A Tyrosine Among Greasy Helices: Binder Mutations on a TIGR00295 Family Protein

A single tyrosine stands out in the site described here, the only aromatic residue on a surface made mostly of aliphatic side chains with charged ones around them. It belongs to a TIGR00295 family protein from the TACK group of archaea, and the binder is a minibinder of 72 residues. Every structure and every outcome below was calculated, and nothing was measured in a laboratory.

Target sequence: MKEYIRILREEGCDDSLIEHSIAVLGLSVYIASRAILNGHDIDLDLIVAGALLHDIGRSKTHSVKHGYVGAQIIRERGLGEKIALIAERHVGAGLSANEAKMLGLPVKDYIPQTLEEKIVCYADKLVFRKRIVTIKDVIEYFKRELGENHPAVNRFIELDIEIRKLIGGKAII
Starting binder sequence: VFFDFDDDDSGSLKSLLSIFEKLLSKNKSKKSFKKLLKIVVQMADNLENWSDEEKIEFFKYLALFFEKFMEQ

Predicted starting complex, target first:
């Protein structure tokens, strides 16, 4: 944890970003703990690194591109592809290849695939403006910001179903 | 070492600190790690009655505690 916080500071990340990332880590460890107790194999070291570094790209941009930019920073620092993919795939409920094309990103899917990627992406949406918000709040936020029928709304609903199945219940009570 | 969450919602973070302190004084076995995970889950069963501020502080504390436990 100290090493990853030092890296965030070296890239110019402020205290607000670091505090957000620590809260996302705590919620991610909680979800991962329930998944492990429910018989699933979760790499907790990867959860720590991925949760702390997921927003590192906000040092360079505040746009939806911060996942892609953050992944490049992580790769350049030699921290490994698994950590880079957590950052790359965390924006929204992921970005489809079509959405990436419209945003001027390299045309591919940026959708969480591994359990660790899904846990960090999911936890990040529930930590909003120094609050723990509900699934309903996240869905309403996505509909308001992206449109009622935007594909990211259904992607997040599907992610919530997957996480609930993984842990045998609600992530937040 | 047992947890007491039953009666003091305003003191839940204080109870958490006491529990974490006791766990840090124990050995670093796989059995202790599974006990840690069960404790984390049990504490979260009480979160529904906590304010949004208390919830966020709980998860920040959990992150810091988890890191200290893994360093041992």
């Amino acid at each position: 944890m100290k090493e990853y916080i030092r890296i965030l500071r070296e890239e110019g990340c402020d205290d607000s970003l670091i505090e957000h990332s620590i809260a996302v880590l705590g919620l991610s460890v909680y979800i991962a703990s329930r998944a492990i107790l429910n018989g699933h194999d979760i790499d907790l070291d990867l959860i720590v690194a991925g949760a702390l570094l997921h927003d590192i790209g906000r040092s360079k941009t505040h746009s939806v591109k911060h996942g892609y930019v953050g992944a490049q920073i992580i790769r350049e620092r030699g921290l490994g592809e698994k950590i880079a993919l957590i950052a790359e795939r965390h924006v929204g409920a992921g970005l489809s290849a079509n959405e990436a094309k419209m945003l001027g990103l390299p045309v591919k899917d940026y959708i969480p695939q591994t359990l660790e990627e899904k846990i960090v992406c999911y936890a990040d949406k529930l930590v909003f403006r120094k609050r723990i918000v509900t699934i309903k709040d996240v869905i309403e936020y996505f509909k308001r910001e992206l449109g009622e029928n935007h594909p990211a709304v259904n992607r997040f609903i599907e992610l919530d179903i997957e996480i609930r199945k993984l842990i045998g219940g609600k992530a937040i009570i | 070492v047992f947890f007491d969450f039953d009666d003091d919602d305003s003191g839940s973070l204080k109870s958490l600190l006491s529990i974490f302190e006791k766990l840090l004084s124990k050995n670093k076995s796989k059995k202790s790690f599974k006990k840690l995970l069960k404790i984390v889950v049990q504490m979260a069963d009480n979160l529904e009655n906590w304010s949004d501020e208390e919830k966020i502080e709980f998860f920040k504390y959990l992150a810091l505690f988890f890191e200290k436990f893994m360093e041992q």

The tyrosine is the target's Y30. Around it on the target's helices lie I22, A23, L25, G26, L27, V29, S33, R34, L37, L44 and V48, while loops supply M1, K130, R131, I132 and I173. In the starting model, two binder helices covered this surface. Helix 2 brought F33, L37, K38, V41 and A44; helix 3 brought D52, K55, I56, F59, K60, L62, A63, L64, F66 and E67. Binder A44, F59 and L62 all lay against Y30. Each step below changed one binder residue in the running best, the most favorable design found up to that point.

Step 1 was K38→R, on helix 2. K38 rested against the target's L37, using the carbon-rich part of a charged side chain. The prediction showed no real change, so the running best kept K38. R38 touched the same leucine. Both side chains are long and positively charged, which probably explains the match.

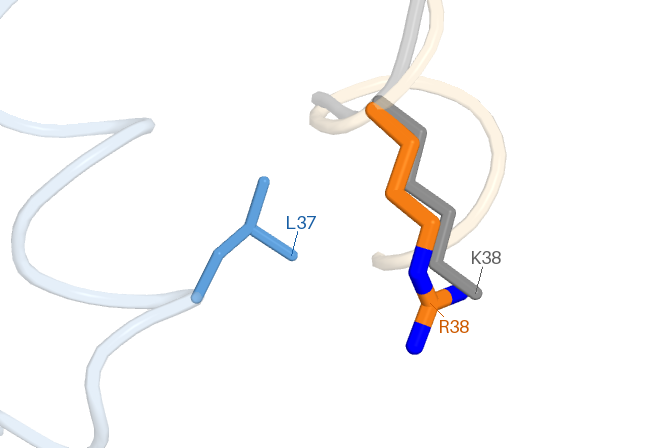
Close-up of K38→R, with the old side chain in gray, the new one in orange and the target's L37 in blue. Each close-up shows one of several predicted models, with close polar atoms joined by dashes; the text follows the consensus of the predictions, so the two can differ.

Step 2 was V40→I, also on helix 2. V40 only grazed the target's Y30. The mutation came out ahead in the prediction and was carried forward. I40 made fuller contact with Y30; elsewhere, V41 gained S33 and I56 gained V127, while L62 let go of Y30. The extra carbon of isoleucine likely gave the tyrosine more nonpolar surface to rest on.

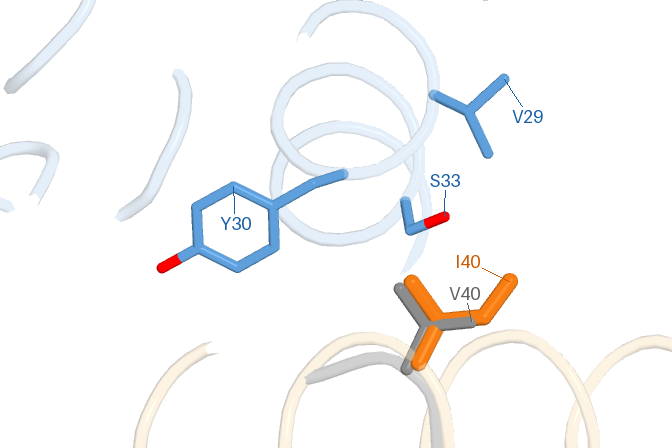
Close-up of V40→I, with the target's V29, Y30 and S33.

Step 3 was V1→M, at the binder's first residue, in a loop. V1 had no lasting contact with the target. The predicted effect was neutral, and V1 stayed. M1 of the binder found no stable partner either, so a swap of one nonpolar side chain for another here had little to act on.

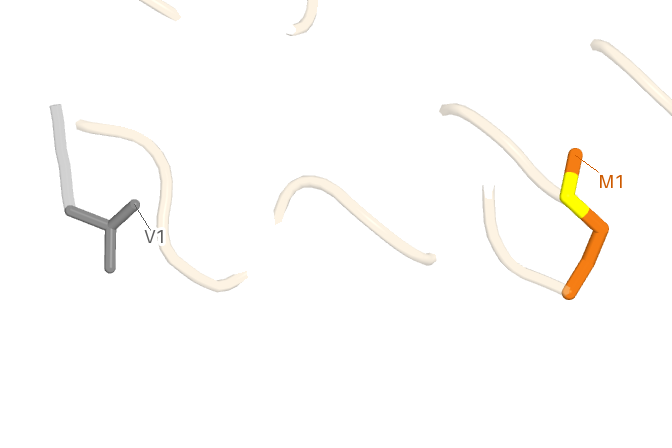
Close-up of V1→M, with the old binder laid onto the new pose and no target residue close enough to be drawn.

Step 4 was D52→L, on helix 3. D52 lay against the target's R131 and I132 and shared a backbone-to-backbone hydrogen bond with I132; in the starting model it had also formed a salt bridge with R131. The mutation came out far behind in the prediction and was dropped. The model no longer placed the binder reliably, so L52 has no contacts worth reading. A likely reason is that leucine cannot offer R131 a negative charge.

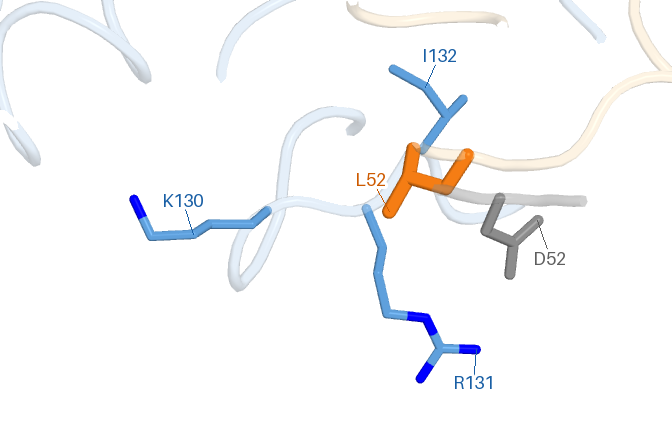
Close-up of D52→L, with the variant laid onto the earlier design's pose and the target's K130, R131 and I132.

Step 5 was F66→H, on helix 3. F66 filled a nonpolar patch formed by the target's V29, L44 and V48. The predicted effect was strongly negative, and F66 was retained. Again the binder had no dependable placement. Histidine is smaller and more polar than phenylalanine, which probably suits this aliphatic patch poorly.

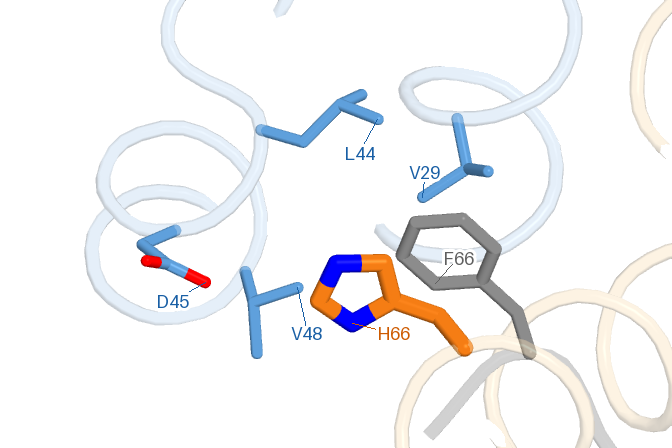
Close-up of F66→H, with the target's V29, L44, D45 and V48.

Step 6 was L64→P, on helix 3. L64 sat against the target's M1. In the prediction the mutation fell far behind, and the running best kept leucine. P64 still met M1, so the direct contact does not account for the loss. Proline generally fits badly inside a helix, and strain on helix 3 is a plausible cause.

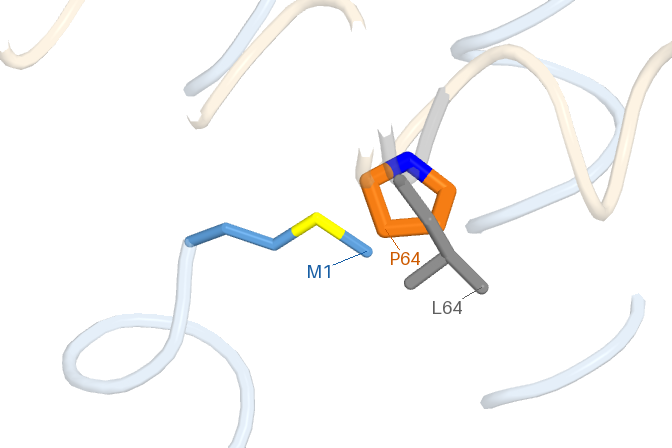
Close-up of L64→P, with the target's M1.

Step 7 was K55→F, on helix 3. K55 lay along the target's I132 and I173. This mutation, too, came out far behind in the prediction and was not kept. No trustworthy pose emerged, so the contacts cannot say why. The bulk of the aromatic ring may have been too much for the position.

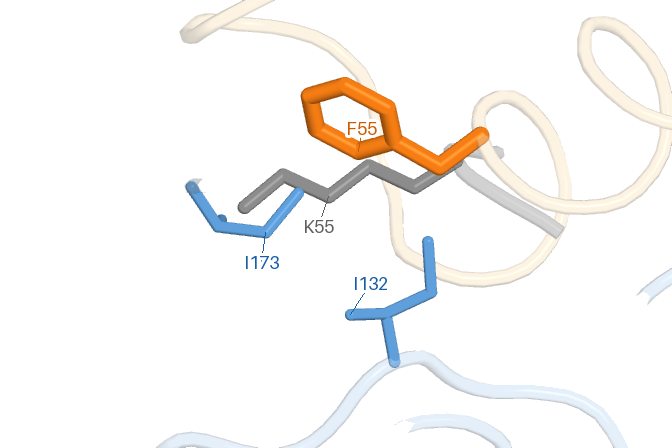
Close-up of K55→F, with the target's I132 and I173.

Step 8 was F59→G, on helix 3. F59 reached a broad group of target residues: G26, L27, Y30, I132 and I173. The predicted effect was negative, and large; F59 remained. The binder's position could not be modelled with confidence. Glycine has no side chain to cover those neighbors, which is the likely source of the loss.

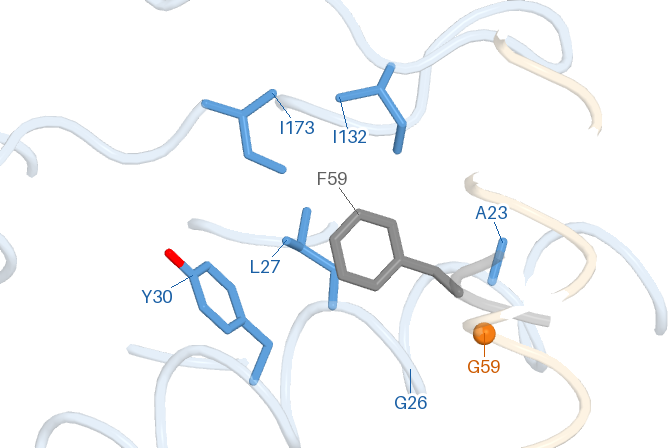
Close-up of F59→G, with the variant laid onto the earlier design's pose and the target's A23, G26, L27, Y30, I132 and I173.

Step 9 was K34→F, on helix 2. K34 made only light contact with the target's L37. The mutation came out far behind in the prediction, so lysine stayed. F34 met L37 just as lightly as before. Nothing in the contacts explains so large a drop.

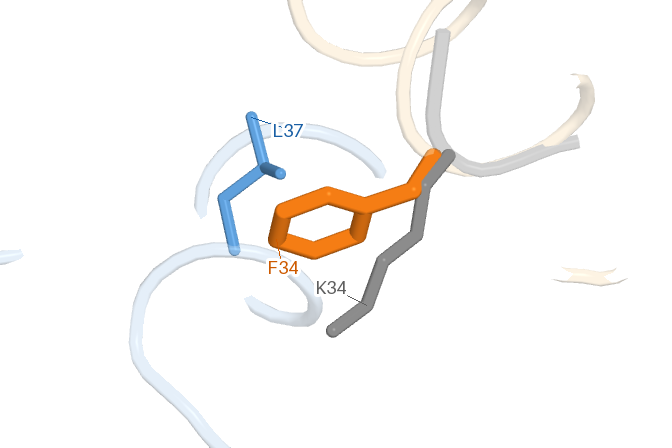
Close-up of K34→F, with the target's L37.

Step 10 was V41→A, on helix 2. V41 leaned on the target's S33 and R34. The mutation came out behind in the prediction, by a clear margin though not a drastic one, and V41 was kept. A41 had only faint contact with Y30, R34 and L37. I40 gained S33, but A44 lost Y30, E53 lost R131, and D52 lost its backbone hydrogen bond with I132. Alanine's smaller side chain probably left part of the surface uncovered.

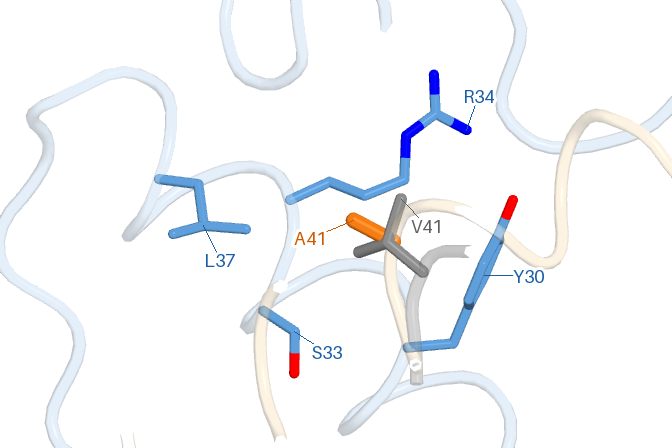
Close-up of V41→A, with the target's Y30, S33, R34 and L37.

Step 11 was A63→G, on helix 3. A63 touched the target's I22 and L25. The predicted effect was positive, and G63 joined I40 in the running best. G63 itself had only slight contact with I22, L25 and G26. Elsewhere, V41 gained Y30, L62 gained G26, and D45 formed a salt bridge with K170; in exchange, I40 lost its contact with Y30, and D52 lost both its packing and its backbone hydrogen bond with I132. Removing the methyl group may have let neighboring side chains settle better, though the mixed changes do not prove it.

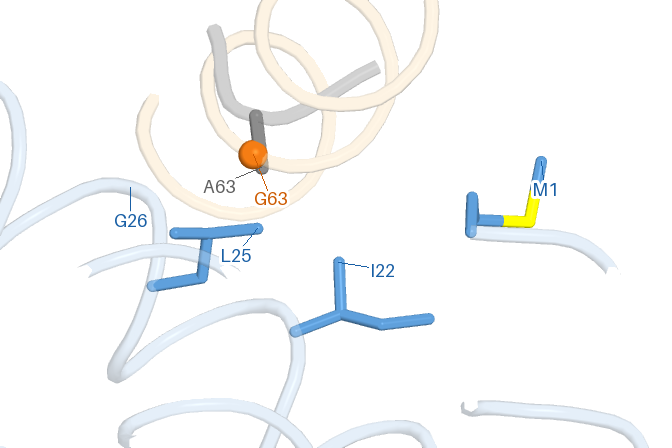
Close-up of A63→G, with the target's M1, I22, L25 and G26.

Step 12 was K35→R, on helix 2. K35 had no lasting target contact. The prediction put the two versions level, and K35 stayed. R35 found no partner either, although E71 now lay against the target's K2. Keeping the positive charge at a residue away from the interface probably changed little.

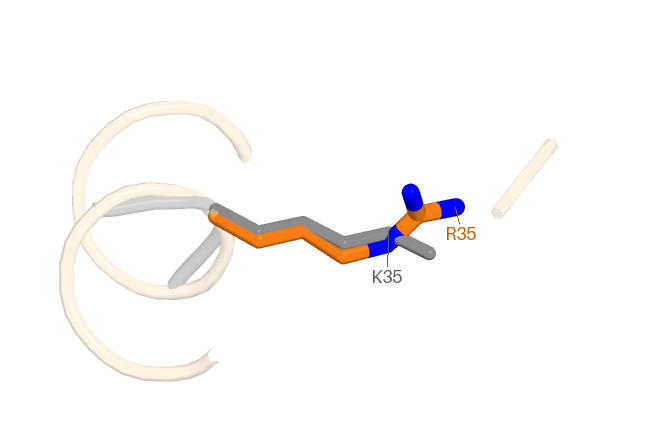
Close-up of K35→R, with no target residue close enough to be drawn.

Step 13 was F59→S, a second mutation at this helix 3 position. F59 still covered G26, L27, Y30, I132 and I173 of the target. Serine came out far behind in the prediction, and phenylalanine was kept. The side chain of S59 made hydrogen bonds to the backbone of A23 and L27, but the packing was gone; V41 also lost Y30, and D45 lost its salt bridge with K170. As with glycine, the missing large nonpolar ring is the likely reason, and the new hydrogen bonds did not make up for it.

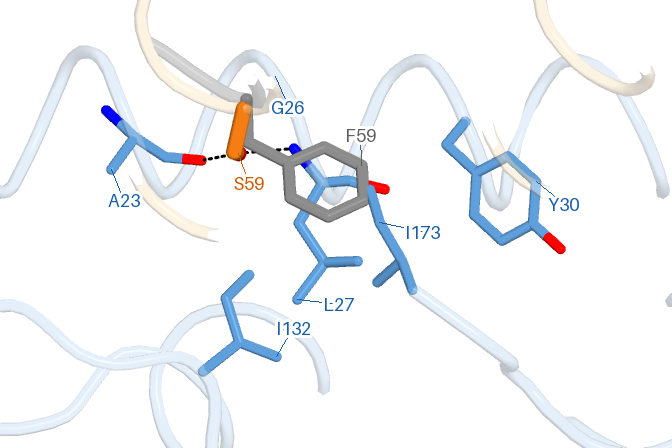
Close-up of F59→S, with the target's A23, G26, L27, Y30, I132 and I173.

Step 14 was K55→I, where phenylalanine had been tried before. K55 lay against the target's I132 and I173. The prediction moved hardly at all, and lysine stayed. I55 kept I132 but not I173, and I56 lost V127. Isoleucine is nonpolar like phenylalanine but smaller, so size, more than loss of charge, may be what made the ring a problem here.

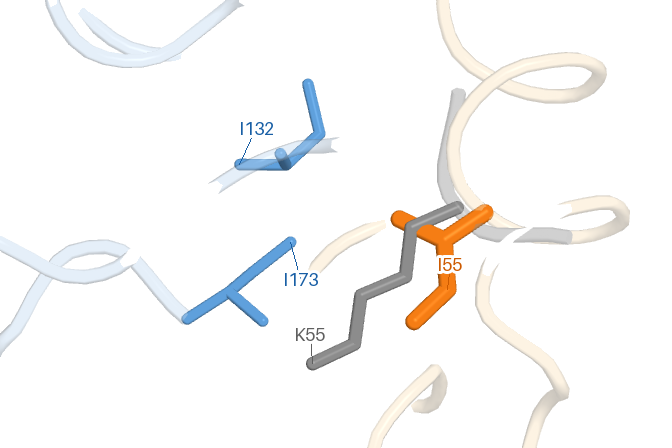
Close-up of K55→I, with the target's I132 and I173.

Step 15 was E71→Q, near the end of helix 3. E71 brushed the target's M1 and K2. The result was level with the running best, which kept E71. Q71 had no lasting contact. Glutamine is close to glutamate in size but uncharged, so the negative charge near K2 seems to have mattered little.

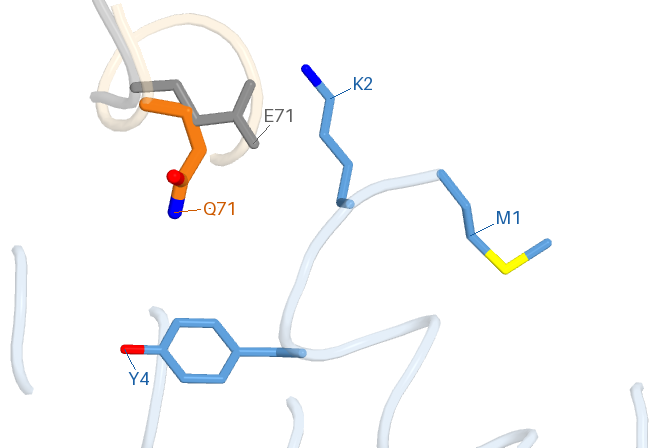
Close-up of E71→Q, with the target's M1, K2 and Y4.

Step 16 was E67→M, on helix 3. E67 lay against the target's V48. Despite the change in character, the predicted effect was close to nil, and E67 stayed. M67 reached M1, I5 and L52, as a long nonpolar side chain can. D52 regained its packing and backbone hydrogen bond with I132, and D45 gained I172, but D45 lost its salt bridge with K170 and K55 lost I173. These gains and losses may have offset each other.

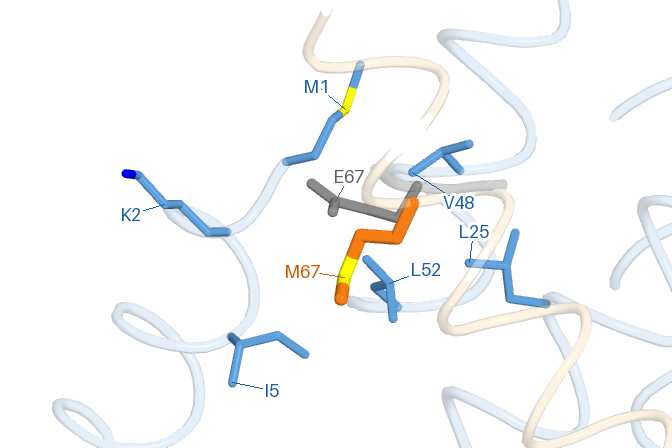
Close-up of E67→M, with the target's M1, K2, I5, L25, V48 and L52.

Step 17 was D52→E, at the position where leucine had been tried. D52 packed against the target's R131 and formed a salt bridge with it. The mutation neither gained nor lost ground in the prediction, and D52 was kept. E52 preserved the salt bridge, added I132 and a backbone-to-backbone hydrogen bond with it, but came near the like-charged D137, while I56 lost V127. The retained negative charge probably explains why glutamate held level where leucine did not.

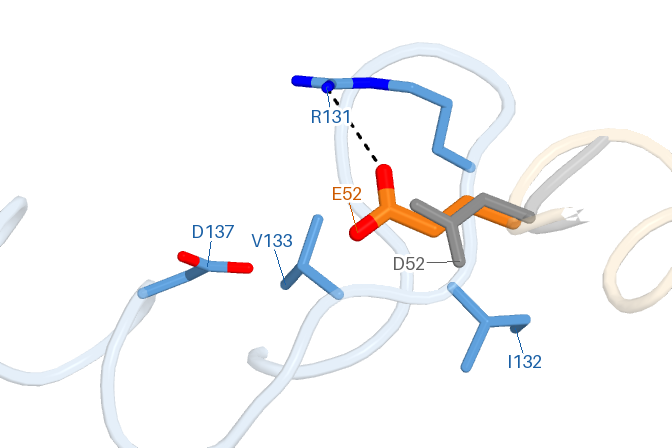
Close-up of D52→E, with the target's R131, I132, V133 and D137.

The overall best was therefore the starting binder with V40→I and A63→G, predicted to be far better than the start.

Final binder sequence: VFFDFDDDDSGSLKSLLSIFEKLLSKNKSKKSFKKLLKIIVQMADNLENWSDEEKIEFFKYLGLFFEKFMEQ

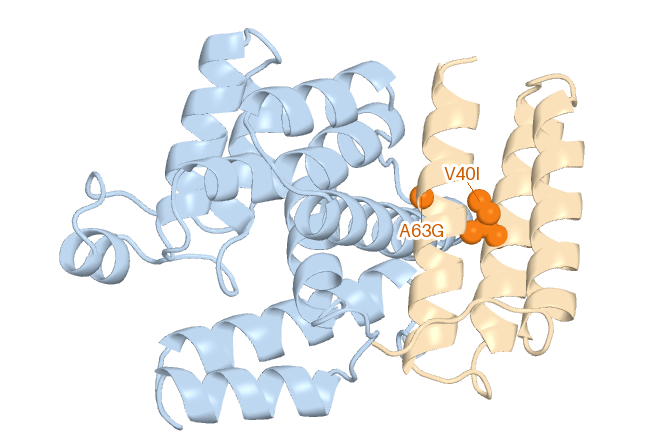
The whole final complex, with the target in pale blue, the binder in pale orange and the side chains that differ from the start as orange spheres.

What this target wants, as far as the predictions show, is a nonpolar core with well-placed charges at its edge. The core rests on binder F59 and F66. F59 covers G26, L27, Y30, I132 and I173 of the target, and neither glycine nor serine could replace it; F66 covers V29, L44 and V48, where histidine failed. Large aromatic side chains are favored at both. On helix 2, position 41 favors valine over alanine, and position 40 favors isoleucine over valine.

At the edge, position 52 favors an acidic residue facing R131: aspartate and glutamate ranked alike, and leucine fell far behind. K60 pairs with the target's E19 and D45 with K170 in the final model, but neither was mutated, so their worth is untested.

Small can also be favorable: glycine did better than alanine at position 63, for reasons the contacts only partly suggest. The predictions advise against proline at 64 and phenylalanine at 34 or 55, though isoleucine was tolerated at 55. Positions 1, 35, 38, 67 and 71 accepted the single changes tried, which leaves them open to adjustment for other purposes.